The target is a cupin domain-containing protein from bacteria.

Target sequence: MGSSLERIISTGQTTPAGEWYDQDTDEWVILLQGEAEISYADGSTIKLGKGDYVFIPAHQKHRIEYTTSEPACLWLAVHVNKGNPERN

Starting binder, a 72-residue minibinder: NKVDHKLSSYIEDGKKVYRFELFARANGVPLSMTFNVPEKWMEDANISVEEMLEMLKRIFRAIFLYYLKQLQ

Co-folded model of the target and the binder:
Amino acid sequence: MGSSLERIISTGQTTPAGEWYDQDTDEWVILLQGEAEISYADGSTIKLGKGDYVFIPAHQKHRIEYTTSEPACLWLAVHVNKGNPERN
Amino acid sequence: NKVDHKLSSYIEDGKKVYRFELFARANGVPLSMTFNVPEKWMEDANISVEEMLEMLKRIFRAIFLYYLKQLQ
Repeated sequence: MGSSLERIISTGQTTPAGEWYDQDTDEWVILLQGEAEISYADGSTIKLGKGDYVFIPAHQKHRIEYTTSEPACLWLAVHVNKGNPERN
Repeated sequence: NKVDHKLSSYIEDGKKVYRFELFARANGVPLSMTFNVPEKWMEDANISVEEMLEMLKRIFRAIFLYYLKQLQ
């Protein structure tokens, strides 16, 4: 089982209205700093603070509703893949 | 505590990287995962090595439980 690690920095950006993220890998995301809210196509949401994580299965549409800018959100993403070595 | 770890560090392109090797067993089956985390990422987030280790253990447990369920 392969994995790759990515740091993501967000500073108050939200996903543009009507748009969704949709990725090919299972993704486990930890919020290292800041606060954030993610929503899903079924209308459900999750709020994250420091040390919280979320699992986003491949192709589960999601969007960023809120991220803090002071402090900036620092995320650690663990991509679990089945042979996608593009990163790391 | 079901998760064991091994912590080391190395230099990559002149920058320190921590290597967190995590180990566990599920009904006799050995499982492991390694996370290579640049020191700078932890410094930027004001996260100690100990805090990073605990966060990675939580993720490792979650990943492990999820993929074991996929085998059923």

Every structure and every effect on binding described here came out of a computer prediction; these are reasonable guesses, and nothing was measured.

## Round 1: Ala45 to Val, Ala62 to Gly

The starting binder was the first working design. Ala45, on the binder's first helix, sat against the target's Leu32. Ala62, on the second helix, lay against the target's Trp28 and Tyr53. One edit enlarged a small side chain, and the other removed one altogether.

The pair was predicted to destabilize the complex, so the working design stayed as it was. Val45 met the target's Leu74 instead of Leu32, and Gly62 had only glancing contact with Trp28 and Tyr53. Nearby, the binder's Ile59 let go of Tyr53 and picked up Val78. Glycine has no side chain to offer an aromatic surface, which may have contributed, but the two edits can't be separated.

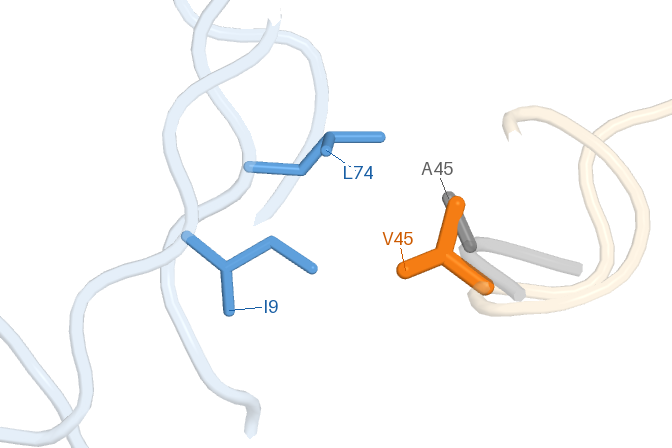
Ala45 to Val, with the old binder laid onto the new pose: the old side chain is gray, the new one orange, and the target's Ile9 and Leu74 are blue. Each close-up shows one of several predicted models, with close polar atoms joined by dashes; the text goes by what most predictions agree on, which may be fewer bonds.

## Round 2: Glu51 to Arg, Ile63 to Leu

Both positions are on the binder's second helix. Glu51 was at the margin of the interface, just reaching the target's Lys50. Ile63 was well placed among the target's Met1, Trp28 and Val80.

This version came out behind in the prediction and was not carried forward. Arg51 made no lasting contact with the target. Leu63 held on to Trp28 but lost Met1 and Val80. Swapping a negative charge for a positive one near a lysine is unfavorable on charge alone, and that may have added to the lost greasy contact. Which edit mattered more is unknown.

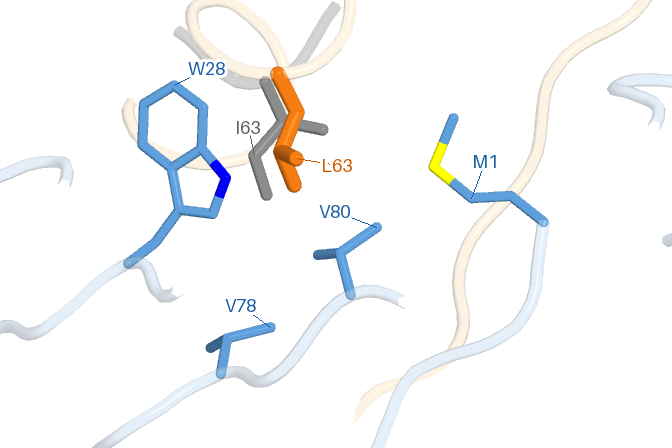
Ile63 to Leu, with the target's Met1, Trp28, Val78 and Val80.

## Round 3: Met33 to His, Tyr66 to Leu

Met33, on the binder's third strand, only brushed the target's Met1. Tyr66, on the second helix, rested against two of the target's aromatic residues, Trp28 and Phe55.

The double edit was predicted to bind more weakly, and the working design was kept. His33 actually gained contacts, touching the target's Gly2 and Ser3 and hydrogen-bonding to Ser3. Leu66, though, kept Phe55 and lost Trp28. Leucine has no aromatic ring to set against tryptophan, which is one plausible reason, though His33 can't be ruled out as the cause.

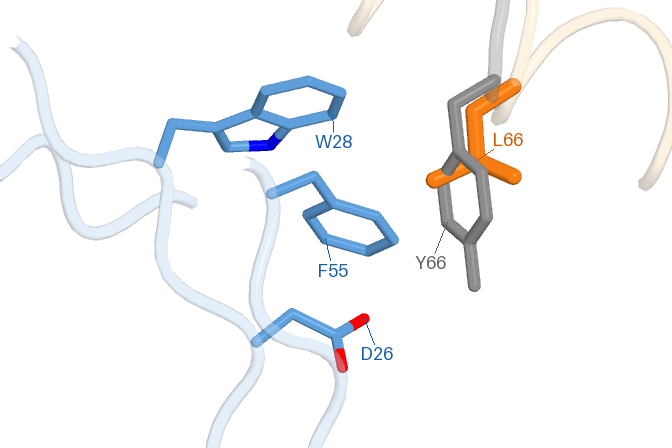
Tyr66 to Leu, with the target's Asp26, Trp28 and Phe55.

## Round 4: Trp41 to Phe

Trp41, on the binder's first helix, covered a run of target residues: Leu5, Glu6, Arg7 and Leu76. The edit kept an aromatic ring but made it smaller.

The complex was predicted to be less stable, and Trp41 stayed. Phe41 touched an entirely different set of target residues: Ile8, Ser10, Leu32 and Leu74. The changes spread, too. The binder's Asp44 lost its salt bridge with the target's Arg7, and Ala45 lost Leu32. The smaller ring probably couldn't fill the space tryptophan had occupied, so the binder settled differently.

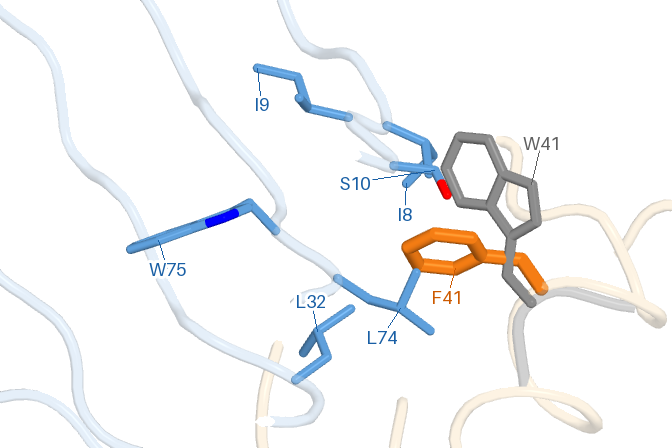
Trp41 to Phe, with the old binder laid onto the new pose and the target's Ile8, Ile9, Ser10, Leu32, Leu74 and Trp75.

## Round 5: Asn36 to Leu, Ile59 to Trp

Asn36, on the third strand, had slight contact with the target's Leu5. Ile59, in the middle of the second helix, was nestled against the target's Trp28, Ile30 and Tyr53.

The prediction put this pair behind the working design, which went forward unchanged. Leu36 still grazed Leu5 and no more. Trp59 touched far more of the target than isoleucine had, adding Leu5, Val29, Leu76, Ala77 and Val78. But the binder's Phe35 lost Val78, and its Ile63 lost Val80. The large ring may have crowded its neighbors, so that more contact at one position came at the expense of others.

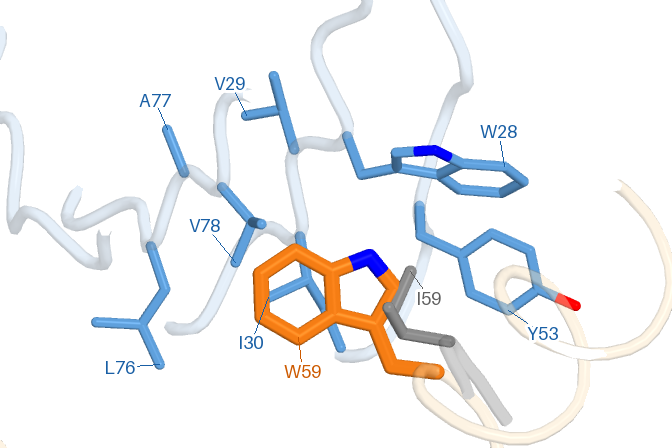
Ile59 to Trp, with the target's Trp28, Val29, Ile30, Tyr53, Leu76, Ala77 and Val78.

## Round 6: Met52 to Trp, Tyr67 to Phe

Met52, on the second helix, was lightly in touch with the target's Leu32 and Leu76. Tyr67, near the end of the same helix, lay against the target's Met1 and hydrogen-bonded to Asp26.

Together these edits were predicted to destabilize the complex, and neither was kept. Trp52 sat firmly against Leu32 and Leu76. Phe67 touched Met1 and Val80 but, without a hydroxyl, gave up the bond to Asp26. Meanwhile the binder's Trp41 lost Glu6 and Leu76, and Ala45 lost Leu32. A bulky Trp52 may have pushed in on contacts its neighbors already held, though Phe67 could also have played a part.

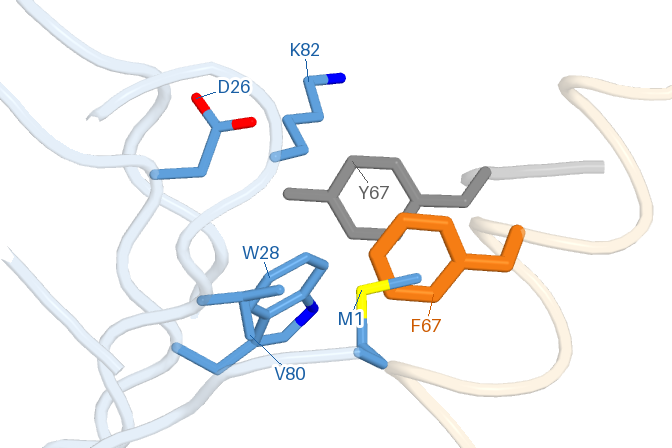
Tyr67 to Phe, with the target's Met1, Asp26, Trp28, Val80 and Lys82.

## Round 7: Glu51 to Ala, Met52 to Glu

These neighbors on the second helix were both peripheral. Glu51 just reached the target's Lys50, and Met52 skimmed Leu32 and Leu76.

This time the predicted loss was large, and the working design stood. Yet the contacts changed little. Ala51 no longer reached the target, Glu52 skimmed the same two leucines, and the binder's Ile47 lost Lys50 while Met55 gained Leu32. The likeliest reason is chemical character: Glu52 put a negative charge beside two greasy leucines. Since Ala51 came along with it, that remains an inference.

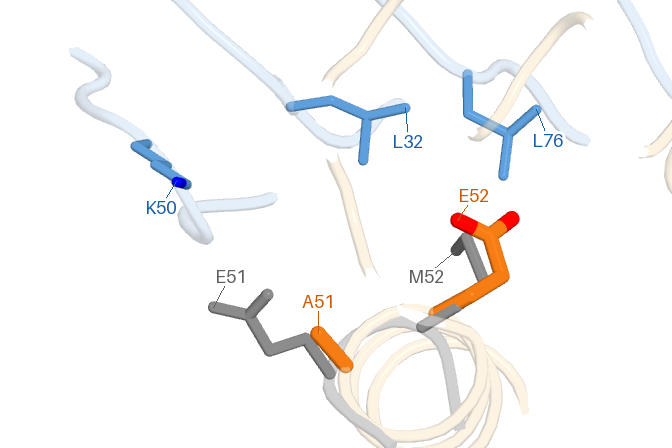
Glu51 to Ala and Met52 to Glu, with the target's Leu32, Lys50 and Leu76.

## Round 8: Ile63 to Phe

Ile63 came up a second time, now as a single edit. It still touched the target's Met1, Trp28 and Val80.

Phenylalanine here was predicted to bind more weakly, so isoleucine remained. Phe63 kept Met1 and Val80 but lost Trp28. In Round 2, leucine had done the reverse, holding Trp28 and losing the other two. Only isoleucine touched all three, which suggests that side-chain shape matters here as well as greasiness.

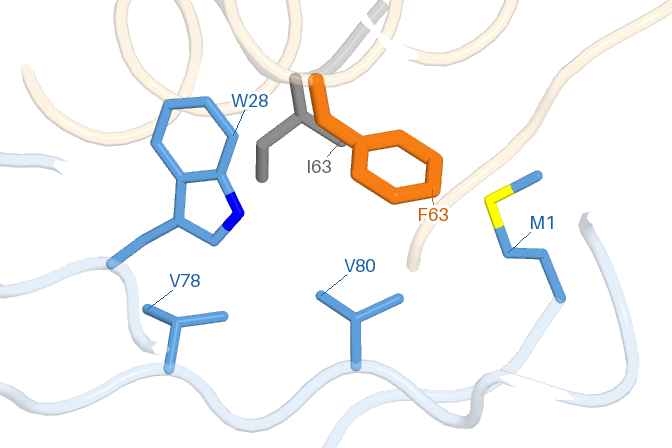
Ile63 to Phe, with the target's Met1, Trp28, Val78 and Val80.

## Round 9: Asn36 to His, Lys40 to Ile

Both positions were at the fringe of the interface. Asn36, on the third strand, grazed the target's Leu5, and Lys40, at the start of the first helix, grazed Arg7.

The prediction could hardly tell this version from the working design, and the edits were not adopted. His36 and Ile40 touched the same target residues as lightly as before, while the binder's Met52 gained Leu32. Side chains with so little contact probably have little influence on binding, even when their chemistry changes this much.

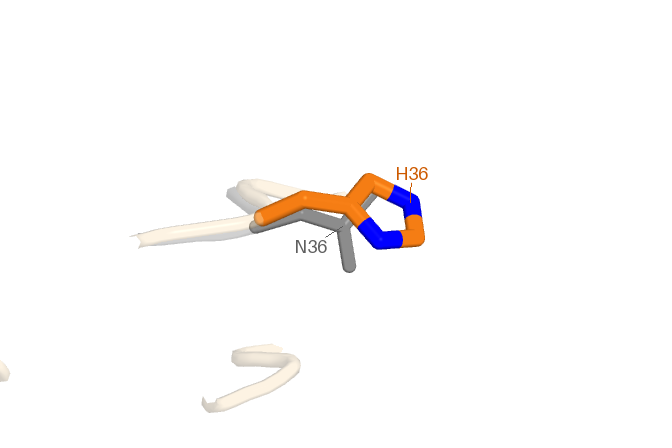
Asn36 to His, with no target residue close enough to be drawn.

## Round 10: Arg61 to Lys

Arg61, on the second helix, had no lasting contact with the target. The edit kept the positive charge and changed the group that carries it.

It came out ahead in the prediction, and Lys61 became part of the working design. Lys61 didn't touch the target either, so the contacts give no explanation for the gain. Any benefit would have to be indirect, and nothing here shows how.

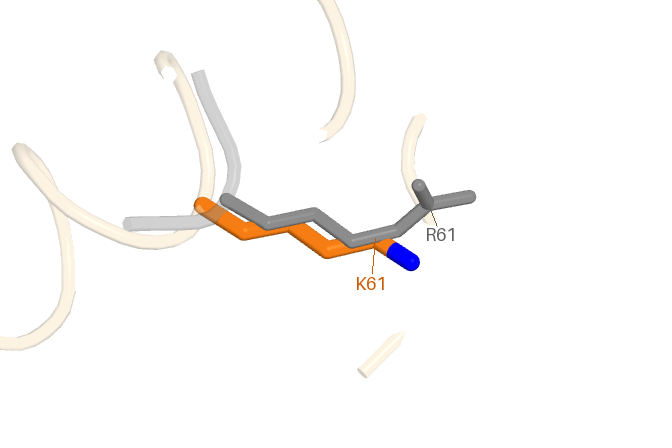
Arg61 to Lys, with no target residue close enough to be drawn.

## Round 11: Ala45 to Ser

With Lys61 in place, the next edit returned to Ala45 on the first helix, still against the target's Leu32. Serine is nearly as small as alanine, but polar.

The complex was predicted to be much less stable, and alanine stayed. Ser45 kept its contact with Leu32, and its backbone even hydrogen-bonded to the target's Lys50. Elsewhere the binder's Met33 lost Ser3, Phe35 lost Leu5, and Ala62 lost Trp28. A polar hydroxyl beside a leucine is a poor match, but that alone hardly accounts for so large a drop.

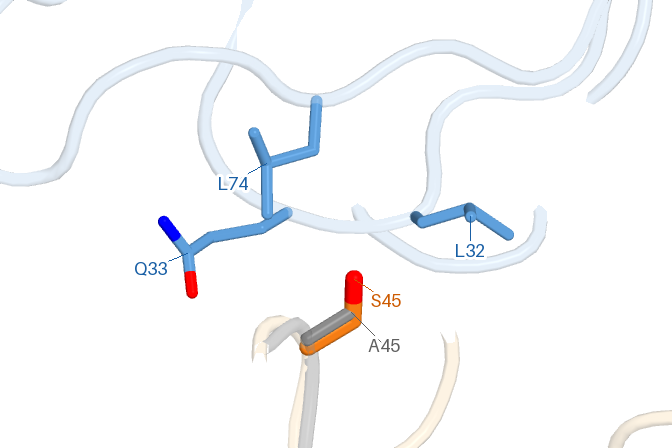
Ala45 to Ser, with the target's Leu32, Gln33 and Leu74.

## Round 12: Met33 to Phe

In the working design, Met33 on the third strand now touched the target's Met1, Ser3 and Val80, more than it had at the start.

Phenylalanine was predicted to bind more weakly, and Met33 was retained. Phe33 kept only Ser3, losing both greasy partners, Met1 and Val80. Methionine is slim and flexible, and a rigid ring probably couldn't follow the same surface.

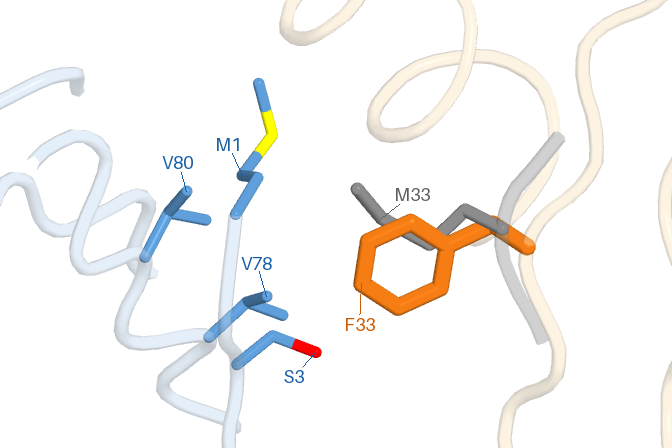
Met33 to Phe, with the target's Met1, Ser3, Val78 and Val80.

## Round 13: Ala45 to Lys

Ala45 again, against Leu32, and this time the replacement was long and positively charged.

Lysine came out behind in the prediction and was dropped. Lys45 lay against the target's Leu74 rather than Leu32. There were gains: the binder's Glu51 formed a salt bridge with the target's Lys50, and Trp41's backbone hydrogen-bonded to Arg7. There were also losses, as Asn46's backbone hydrogen bond to Lys50 and Ile47's contact with that lysine both disappeared. A long, charged side chain seems a poor substitute where a small, greasy one had met a leucine.

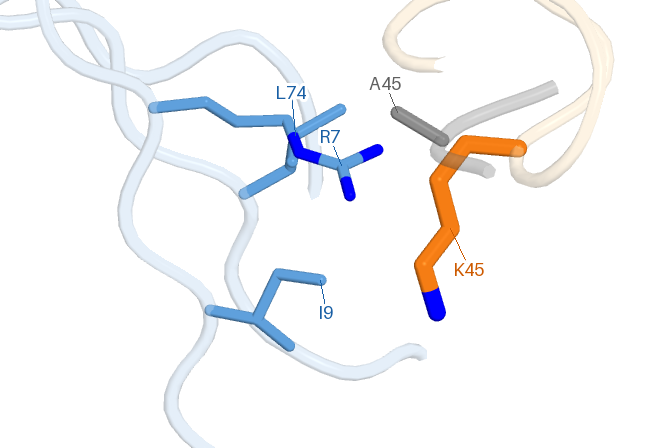
Ala45 to Lys, with the old binder laid onto the new pose and the target's Arg7, Ile9 and Leu74.

## Round 14: Leu56 to Met

Leu56, on the second helix, had marginal contact with the target's Ile30 and Leu76. The edit exchanged one greasy side chain for another, more flexible one.

The prediction favored the working design, so leucine stayed. Met56 made firmer contact with Leu76, and the binder's Met52 gained Leu32, while Ala62 lost Trp28. With gains and losses this mixed, the contacts don't clearly explain the result.

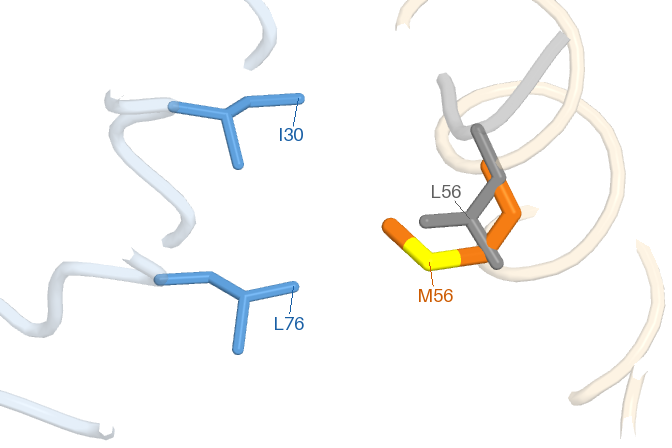
Leu56 to Met, with the target's Ile30 and Leu76.

## Round 15: Tyr66 to Phe, Tyr67 to Leu

These two tyrosines sit side by side near the end of the second helix. Tyr66 lay against the target's Trp28 and Phe55. Tyr67 touched Met1 and Val80 and hydrogen-bonded to Asp26.

The pair was predicted to bind more tightly, and both edits entered the working design. Phe66 kept both aromatic partners. Leu67 kept Met1 but gave up Val80 and the hydrogen bond, while the binder's Leu31 gained Met1. Losing two hydroxyls may suit this largely greasy patch, and the bond to Asp26 was evidently not essential to the prediction. How the gain divides between the two edits is unknown.

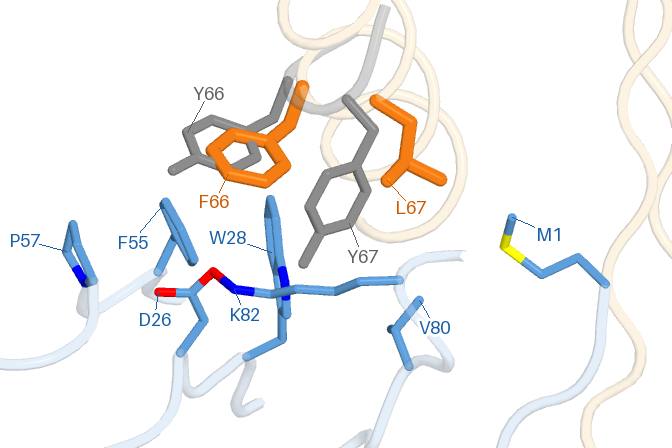
Tyr66 to Phe and Tyr67 to Leu, with the target's Met1, Asp26, Trp28, Phe55, Pro57, Val80 and Lys82.

## Round 16: Ile59 to Phe

Ile59 still sat against the target's Trp28, Ile30 and Tyr53. Here a flat ring took its place, smaller than the tryptophan of Round 5.

The predicted loss was large, and isoleucine was kept. Phe59 held all three partners and added Val29 and Val78. The binder's Glu51 also gained a salt bridge with the target's Lys50. Against that, Leu31 and Met33 both lost Met1, and Ala45 lost Leu32. As with tryptophan, the extra bulk probably disturbed the surrounding fit.

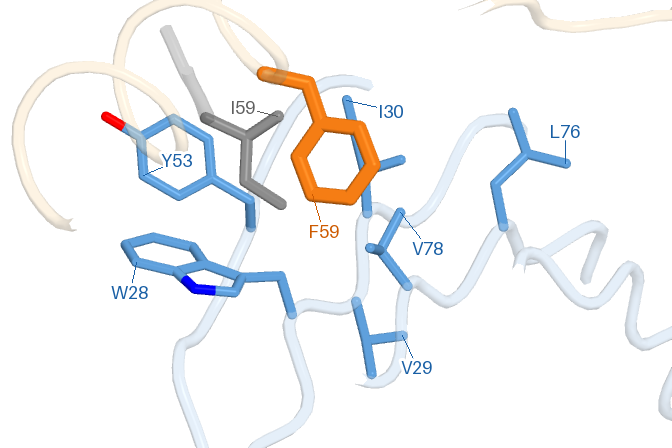
Ile59 to Phe, with the target's Trp28, Val29, Ile30, Tyr53, Leu76 and Val78.

## Round 17: Lys40 to Glu, Ile59 to Phe

The same phenylalanine was tried with a partner. Lys40, on the first helix, grazed the target's Arg7, and the edit reversed its charge. Ile59 had the same three partners as before.

This pair, too, fell far behind in the prediction, and the working design held. Glu40 made no lasting contact, so the opposite charge near Arg7 brought no visible attraction. Phe59 touched the same five target residues as in Round 16. Leu31 and Met33 lost Met1 once more, and Thr34's backbone lost its hydrogen bond to Ser3. Crowding by Phe59 remains the simplest reading.

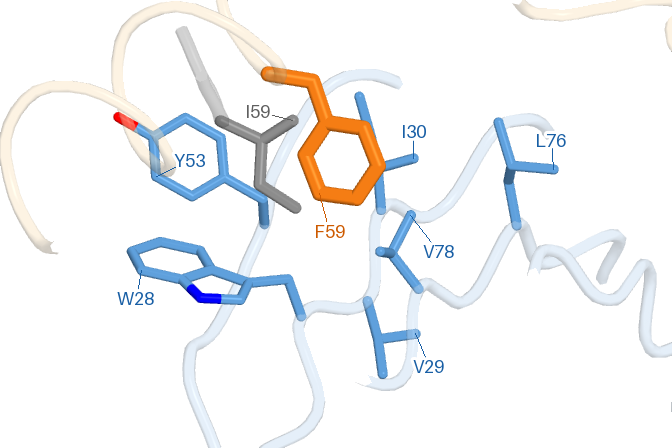
Ile59 to Phe, made alongside Lys40 to Glu, with the target's Trp28, Val29, Ile30, Tyr53, Leu76 and Val78.

## Round 18: Ile47 to Asp

Ile47 is in the loop between the two helices, where it touched the target's Leu32 and Lys50. Aspartate is smaller and negatively charged, which might look attractive beside a lysine.

It was predicted to destabilize the complex strongly, and Ile47 stayed. Asp47 did form a salt bridge with Lys50, but it lost Leu32. The backbone hydrogen bonds from the binder's Thr34 to Ser3 and from Asn46 to Lys50 also went, as did Ala62's contact with Trp28. One new salt bridge probably didn't repay the lost greasy contact and the disturbance around it.

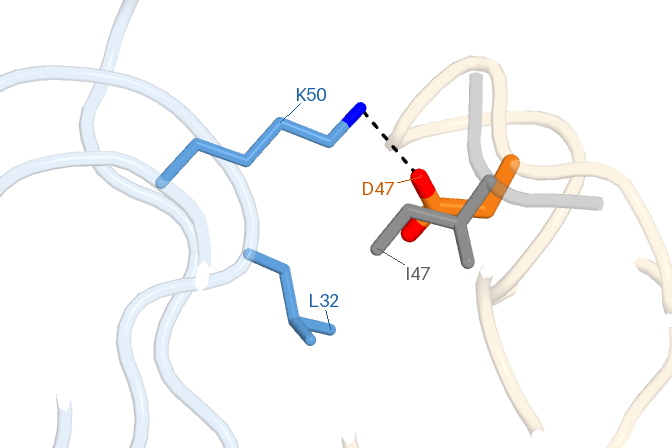
Ile47 to Asp, with the target's Leu32 and Lys50.

## What this target wants

The best design overall was the one from Round 15, which carries Lys61, Phe66 and Leu67. It was predicted to bind more tightly than the starting binder.

Final binder sequence: NKVDHKLSSYIEDGKKVYRFELFARANGVPLSMTFNVPEKWMEDANISVEEMLEMLKRIFKAIFLFLLKQLQ

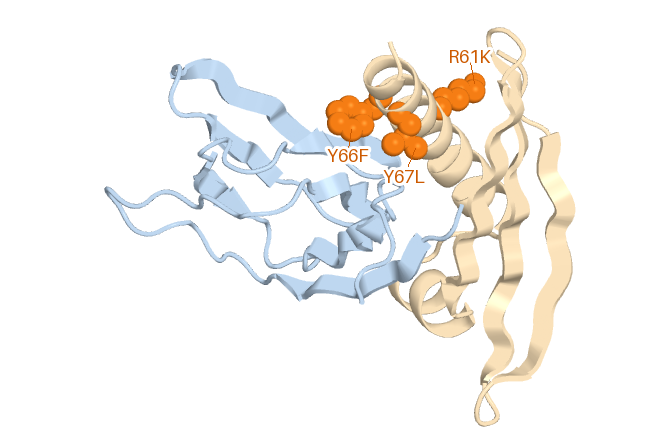
The whole final complex, with the target in pale blue, the binder in pale orange, and the side chains that differ from the start as orange spheres.

The predictions favor a mostly greasy binding face, closely fitted to the target. On the second helix, position 59 wants isoleucine against Trp28, Ile30 and Tyr53. Phenylalanine did badly there both times, and tryptophan did no better in its pair, despite touching more. Position 63 also favors isoleucine, over both leucine and phenylalanine. Position 66 seems to want an aromatic ring for Trp28 and Phe55, with phenylalanine in the best design. Position 67 accepts leucine against Met1, though that was tested only together with Phe66.

On the first helix, position 41 wants the full size of tryptophan. Position 45 wants alanine: serine, lysine and, in a pair, valine all fell behind. In the loop, position 47 wants a greasy side chain that reaches Leu32, even with Lys50 close by. On the third strand, position 33 favors methionine near Met1 and Val80.

Polar contacts have a supporting role. The final model keeps a salt bridge from Asp44 to Arg7 and a hydrogen bond from Arg58's side chain to Gly51's backbone, but neither residue was itself varied.

What to avoid is bulk at position 59, and probably charge next to Leu32, where edits at 45, 47 and, in a pair, 52 all fared poorly. Counting contacts is a weak guide: several edits gained some and still came out behind. Positions 36 and 40, at the edge, look tolerant of change. Lys61 helped in the prediction without touching the target, a reminder that some effects have no visible cause in the contacts.